# Mutating a minibinder against an ISXO2-like transposase domain

A tryptophan sits in a largely helical patch of the target, a bacterial ISXO2-like transposase domain-containing protein. All structures and binding effects here come from calculation, not experiment.

Target sequence: MNRGALRPDQWLRLIKLFELELSARKMAVQLKLSYATVYKALTTIRQSIWVHAQQDAGSLLGGEVEVDETYFGGRRKGKRGRGAAGKVPGFGILERQGQVSVEVVPNVQANTVLGLAITKVRRGSIVYTDRYRIYDALMFCGYRHLKIDHGKHFSRGRVYINGLEGFWSWAKEWVIKHHGISAHRFPLYLKELEFRYNHRDQDIFTIIAQYLCDFVPNRD

Starting binder sequence: REAYYAFLKKKGLDPDDFEKFLKENGYKGNEERYFFYFFLFVLKTFKKRNGKIRYEDFEFLLKER

In silico complex, binder last:
């Protein structure tokens, strides 16, 4: 039963190293544990974050929000790489000077992405998007819709989506550095990135510790 | 275990409340589960008090080898 179990000091150090974003291999060296043991424990931490992200019940984003979609992974028309890593579509909403909400979605078609926006964003909010025509319907759903102008490089005052584009850039670099992320596991990692962004100005050790301690007894 | 009780007392927590917490959660006697219930008790109690608890506060466990 105790194979792969961590001692109290190892759990504390692992949570701290996870906060500091060390690789699983570096964590294994630091903790003098096998890679497999560390990977299993890290998966438990990520699962606890994912479960708590699902408990975000009706806290709406609002004010000024940026909305955008993106694709992660390989090319749709290209050769399938090892593991058949197809594109993973993602949808994001970023509240300016606030939080981000990101999800893996089955597609980026109107019914999917407009439905998410309507569900997660308070009516009356200012919604910034690119010129993707699907978003034109937002003005009929009780939002003030402002589209960016791709042909103009300089800002039109507040009409931009740079915050969410920055999040996507960070997320894509993060995914590249974590070899072997399958499409099946990607929602788990995307929720970790959402968590890290939304708590970027906080000491997250106790938050992760609380999530983990709530998750582990209930899983057993 | 004496170190856990010393920590609780230092932070203004009652070890008897922790023992009651263990009994309520059906704790059955291994060191790893004892640690998780200890950690959970501390975190929940400080959350209820809107208090602060940090990684550095657990240094007494980090010196165990």
């Amino acid at each position: 039963m105790n194979r792969g179990a961590l001692r109290p000091d190892q759990w504390l150090r692992l949570i701290k190293l996870f906060e500091l974003e060390l690789s699983a291999r570096k964590m294994a060296v630091q903790l003098k544990l096998s890679y497999a043991t560390v990977y299993k424990a890290l998966t438990t931490i990520r699962q606890s974050i994912w479960v708590h992200a699902q408990q975000d019940a009706g806290s709406l984003l609002g004010g000024e929000v940026e909305v955008d979609e993106t694709y992660f992974g390989g090319r749709r028309k290209g050769k399938r790489g090892r593991g058949a890593a197809g594109k993973v579509p993602g949808f994001g909403i970023l509240e300016r000077q606030g939080q981000v909400s990101v999800e893996v979605v089955p597609n980026v078609q109107a019914n999917t992405v407009l439905g998410l926006a309507i569900t997660k964003v308070r009516r009356g909010s200012i919604v910034y998007t690119d010129r993707y025509r699907i978003y034109d319907a937002l003005m009929f759903c009780g939002y003030r819709h402002l589209k960016i102008d791709h042909g103009k490089h300089f800002s039109r005052g507040r009409v931009y989506i740079n915050g969410l584009e920055g999040f996507w850039s960070w997320a894509k670099e993060w995914v590249i550095k974590h070899h072997g992320i399958s499409a099946h596991r990607f929602p788990l990692y995307l929720k970790e990135l959402e968590f890290r962004y939304n708590h970027r100005d906080q000491d997250i050790f106790t938050i992760i510790a609380q999530y983990l301690c709530d998750f582990v007894p209930n899983r057993d | 275990r004496e170190a856990y009780y010393a920590f609780l007392k230092k932070k203004g927590l009652d070890p008897d409340d922790f023992e009651k917490f263990l009994k309520e959660n059906g704790y059955k006697g291994n060191e790893e589960r004892y640690f998780f219930y200890f950690f959970l008790f501390v975190l929940k109690t400080f959350k209820k008090r809107n208090g602060k608890i940090r990684y550095e506060d657990f240094e007494f466990l980090l010196k165990e080898r």

The 65-residue starting binder has no reliable predicted pose. Each design adds binder mutations to the current lead, the best design so far.

## R33K and F39I

Both positions lie in binder helix 3, with no dependable contacts yet. Where does this design stand against the start in predicted binding?

Far ahead, and it becomes the lead. Binder Lys33 rests on target Pro217, and Ile39 on target Cys213. Smaller side chains may let the helix settle, though neither mutation can be credited alone.

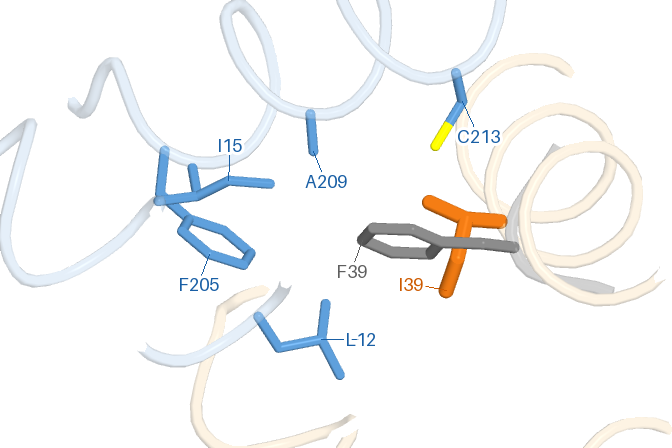
F39I near target Leu12, Ala209 and Cys213, with the old side chain gray, the new one orange and target residues blue. Here and below, any dashes link polar atoms that lie close in one sampled model; some don't hold up in repeat predictions, and the text doesn't count them.

## E32K and L43S

In binder helix 3, Glu32 grazes target Ala5, while Leu43 lies against target Thr206, Ala209 and Gln210. Would these mutations be a predicted gain or loss?

A large loss, so the lead stays. No reliable pose remains. Serine probably leaves leucine's nonpolar footprint unfilled, but the charge reversal could also matter.

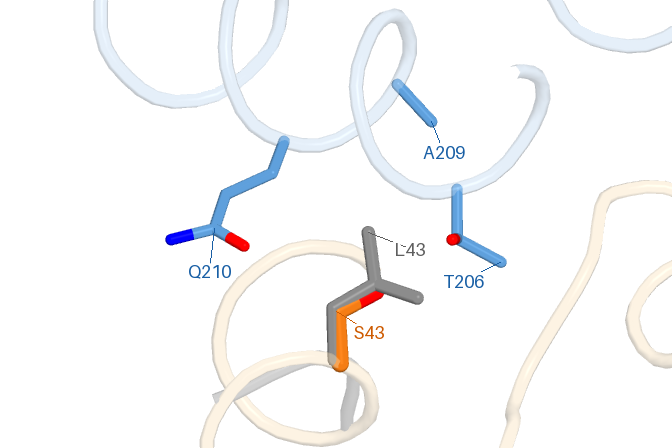
L43S, overlaid on the earlier pose, beside target Thr206, Ala209 and Gln210.

## E31P and L43I

Binder Glu31, early in helix 3, has no steady target contact, while Leu43 meets target Thr206, Ala209 and Gln210. Would this design be preferred over the current lead?

Yes, it is predicted to bind better, and both mutations are kept. Binder Ile43 retains target Ala209 and Gln210, and binder Lys47 gains a hydrogen bond to that glutamine. Isoleucine preserves nonpolar bulk, while proline, still making no steady contact, may suit the helix's first turn.

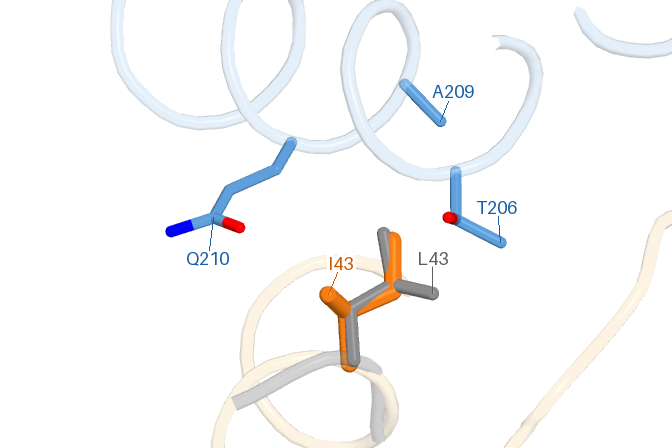
L43I beside target Thr206, Ala209 and Gln210.

## N30Q and Y55D

Binder Asn30, in a loop, has no lasting contact; Tyr55, in helix 4, covers target Leu12, Lys16 and Phe205. Where does the modelling place this design?

Far behind the current lead, which stays. The pose becomes uncertain, probably because a short, charged aspartate cannot replace a ring against leucine and phenylalanine.

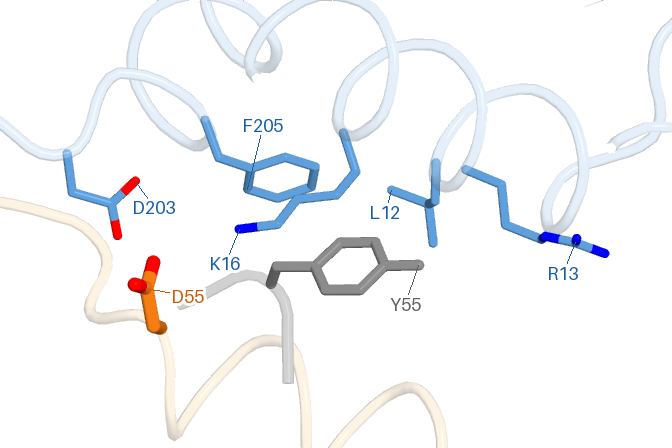
Y55D, overlaid on the earlier pose, near target Leu12, Lys16 and Phe205.

## K33N and L61P

Binder Lys33 touches target Pro217, and Leu61, in helix 4, touches target Leu12. Is a gain or a loss expected?

A large loss, and both are dropped. No convincing pose emerges. Proline may disrupt helix 4, and asparagine offers the target's proline little nonpolar surface.

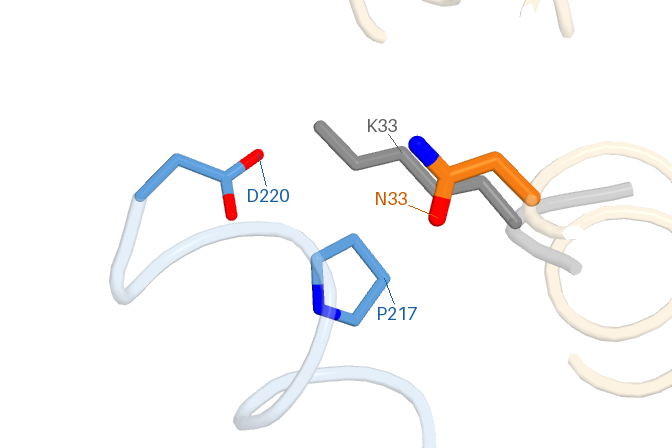
K33N, overlaid on the earlier pose, near target Pro217 and Asp220.

## E32Q and F35Y

In binder helix 3, Glu32 brushes target Asn2, and Phe35 nestles against target Pro8, Trp11 and Leu12. Would the predictions prefer this design?

No, the current lead is predicted to bind better and stays. Binder Gln32 touches target Met1. Binder Tyr35 contacts target Pro8 and hydrogen-bonds to its backbone, but leaves Trp11 and Leu12; binder Phe36 also loses target Leu212. The new bond seems not to repay the lost packing.

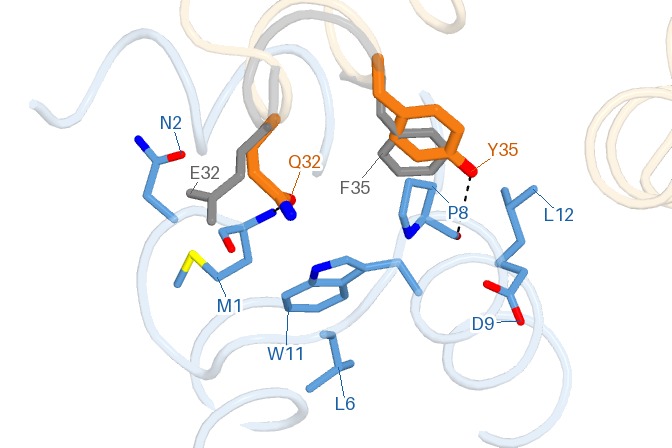
F35Y and E32Q near target Met1, Pro8, Trp11 and Leu12.

## F35I and L40Y

Binder Phe35 meets target Pro8, Trp11 and Leu12; Leu40, along the same helix, meets target Gln210, Cys213 and Asp214. Where does this design stand in computed binding?

Far behind, so the lead holds. The pose shifts: binder Ile35 keeps only target Pro8, and Tyr40 only target Cys213. Despite new contacts elsewhere, binder Phe36 loses target Trp11, Leu212 and Cys213. Moving bulk along the helix probably unseats it.

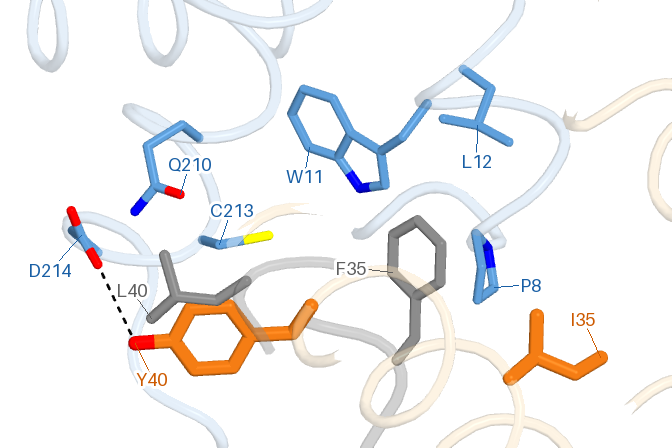
L40Y and F35I near target Pro8, Trp11, Leu12 and Cys213.

## K33F, F36L and I53R

Binder Lys33 touches target Pro217, and loop residue Ile53 skims target Thr206. Binder Phe36 spans target Trp11, Leu212, Cys213, Val216 and Pro217. Would the trio be a predicted gain or loss?

A large loss, and none is kept. The binder has no dependable pose. Leucine may underfill the ring's broad hydrophobic seat, though the other mutations could contribute.

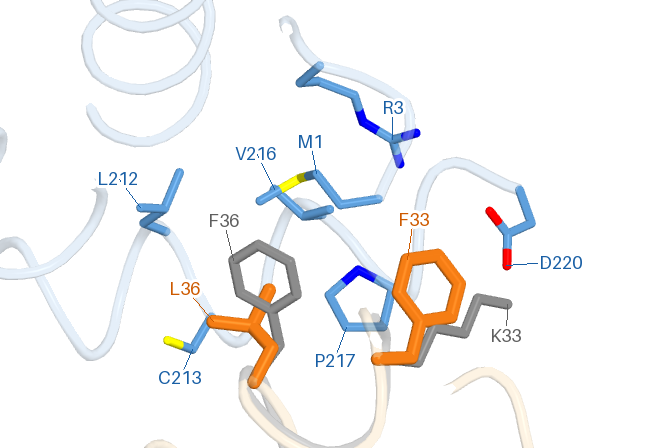
F36L and K33F, overlaid on the earlier pose, near target Leu212, Cys213, Val216 and Pro217.

## Y4Q and K33V

Binder Tyr4, in helix 1, only grazes target Pro8, while Lys33 leans on target Pro217. Would this design be favored for engaging the target?

Yes, its predicted binding is better, and it takes the lead. Binder Gln4 makes no steady contact, and Val33 keeps target Pro217. Binder Ile53 gains a backbone hydrogen bond to target Thr206, although Phe35 loses target Trp11. Compact, nonpolar valine plausibly suits the proline ring, but its effect is not isolated.

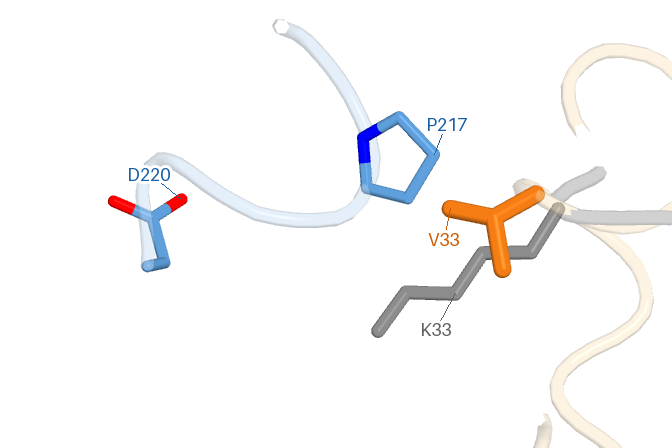
K33V beside target Pro217 and Asp220.

## L40Q and K63E

Binder Leu40 lies against target Gln210, Cys213 and Asp214; Lys63, in helix 4, has no steady partner. Where does this design fall in predicted binding?

Far behind the current lead, and it is discarded. Binder Gln40 trades that packing for a hydrogen bond to target Asp214, while Glu63 stays unengaged. Losing nonpolar cover over the cysteine is a likely cost, though the charge reversal may count too.

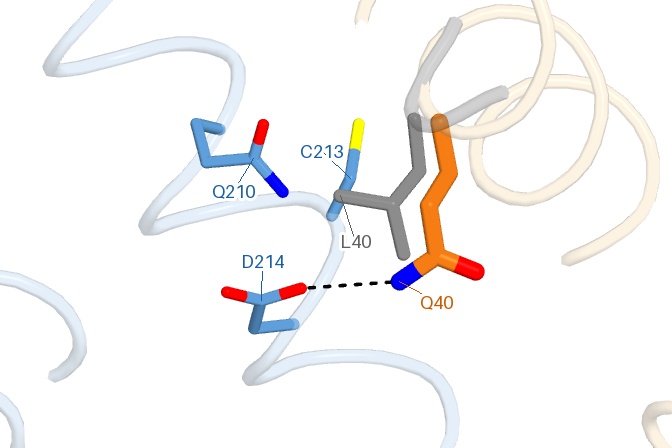
L40Q beside target Gln210, Cys213 and Asp214.

## N25K and R65S

Neither binder Asn25, in helix 2, nor the terminal Arg65 steadily touches the target. Is the computed effect a gain or a loss?

Neither: the design is about level, and the lead stays. Binder Lys25 brushes target Asp214, and Ser65 finds no partner. Binder Phe35 regains target Trp11, while Ile43 and Ile53 lose their links to target Thr206. These changes may roughly cancel.

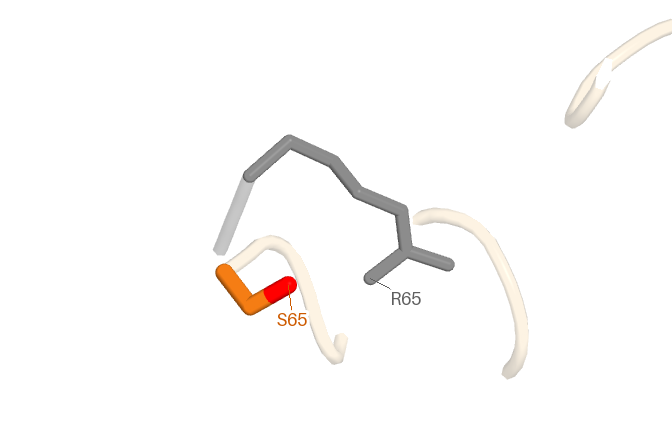
R65S, with no target residue close enough to draw.

## I43Y, I53L and K63E

In the current lead, binder Ile43 contacts target Thr206, Ala209 and Gln210. Binder Ile53 has its backbone bond to target Thr206, and Lys63 has no steady contact. Would this design be preferred?

No, the lead is expected to bind far better and remains. No trustworthy pose is found. Tyrosine may be too large for position 43, but K63E, present in the earlier L40Q design too, cannot be cleared.

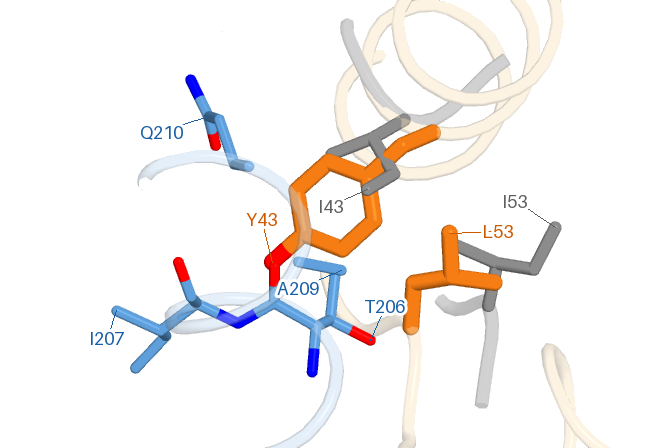
I43Y and I53L, overlaid on the earlier pose, near target Thr206, Ala209 and Gln210.

## F36V, I39F and L40T

Binder Phe36, Ile39 and Leu40 all meet target Cys213, with Phe36 also reaching target Trp11, Leu212, Val216 and Pro217. Where do the predictions put this design?

Far behind, leaving the lead unchanged. It has no reliable pose. Shrinking positions 36 and 40 while enlarging 39 probably spoils the fit around the cysteine.

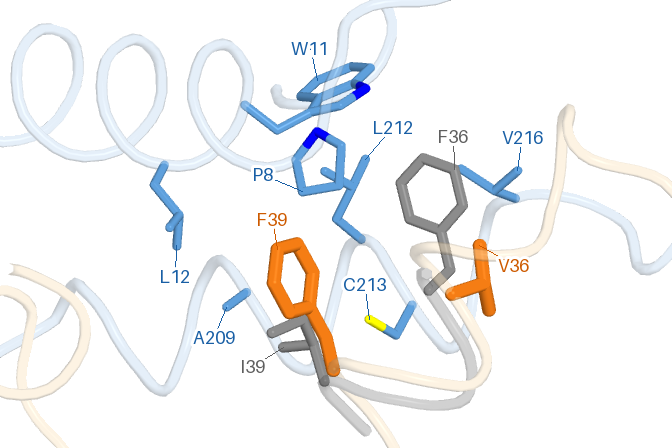
F36V and I39F near target Trp11, Leu12, Leu212 and Cys213.

## V33K and I39L

Binder Val33 rests on target Pro217, and Ile39 on target Cys213. Would this pair be a predicted gain or loss?

A loss, so neither is kept. Binder Lys33 retains target Pro217 and forms a salt bridge with Asp220, while Leu39 reaches target Leu12, Ala209 and Cys213. Binder Phe35 regains target Trp11, and Leu40 loses target Asp214. These mostly richer contacts do not explain the result.

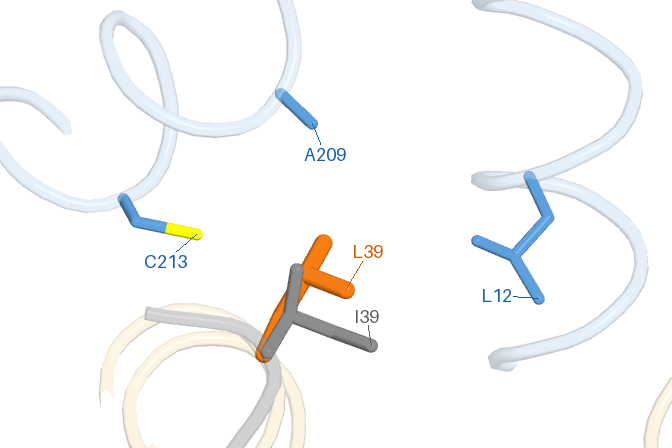
I39L beside target Leu12, Ala209 and Cys213.

## I39L, I53L and R65S

Binder Ile39 touches target Cys213, Ile53 makes a backbone bond to target Thr206, and Arg65 has no steady partner. Would this design be preferred over the current lead?

Yes, it is predicted to bind better, and all three are kept. Binder Leu39 bridges target Leu12 and Cys213, Leu53 preserves the backbone bond, and Ser65 touches target Asp9; Leu40 loses target Asp214. Leucine's reach may help, though no mutation is isolated. Since I39L appears here too, V33K is the likelier liability in the previous design.

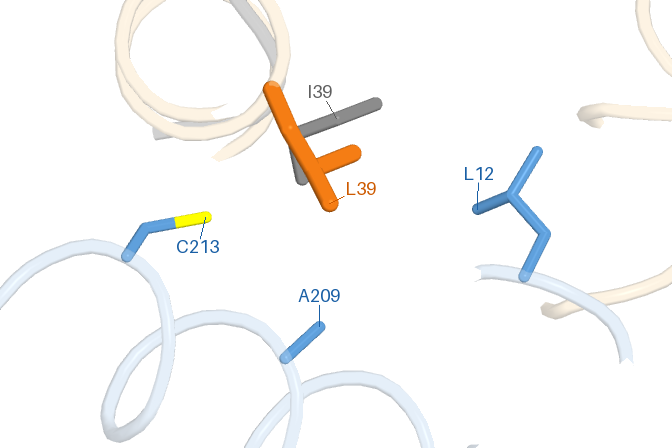
I39L near target Leu12, Ala209 and Cys213.

## What this target wants from a binder

The best design carries Y4Q, E31P, K33V, F39L, L43I, I53L and R65S in positions where the start had tyrosine, glutamate, arginine, phenylalanine, leucine, isoleucine and arginine, so position 33 is R33V overall. It is predicted to bind far better than the start, with a confidently modelled interface.

Final binder sequence: REAQYAFLKKKGLDPDDFEKFLKENGYKGNPEVYFFYFLLFVIKTFKKRNGKLRYEDFEFLLKES

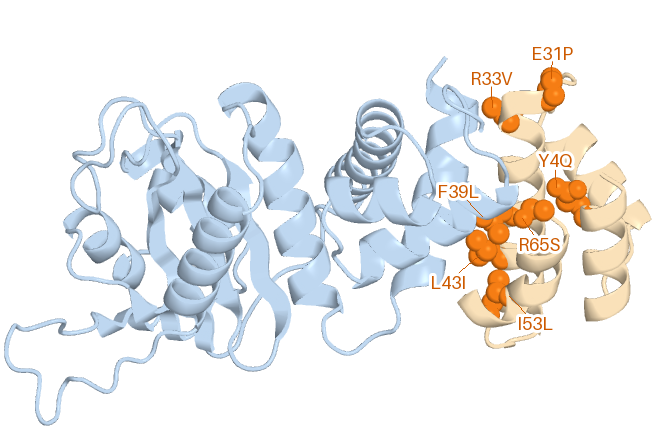
The final complex, with the target pale blue, the binder pale orange and side chains that differ from the start as orange spheres.

The predictions favor a hydrophobic face on binder helix 3. Phenylalanine at 35 covers target Pro8 and Leu12, and another at 36 spans target Trp11, Leu212, Cys213, Val216 and Pro217. Medium aliphatic side chains suit the rest: leucines at 39 and 40 against target Cys213, isoleucine at 43 against target Ala209, and valine at 33, which joins Tyr37 on target Pro217.

On binder helix 4, the favored design gathers Tyr55, Phe58, Leu61 and Leu62 around target Leu12, with both rings also meeting target Phe205. Hydrogen bonds supplement this packing, linking binder Lys47 to target Gln210 and, through backbone atoms, binder Leu53 to target Thr206 and binder Leu62 to target Arg13.

With the caution that mutations always came in groups, the predictions argue against smaller side chains at 35 or 36, aromatic rings at 39, 40 or 43, small or polar replacements at 40, 43 or 55, and proline within helix 4. They also discourage trading nonpolar packing for a new hydrogen bond.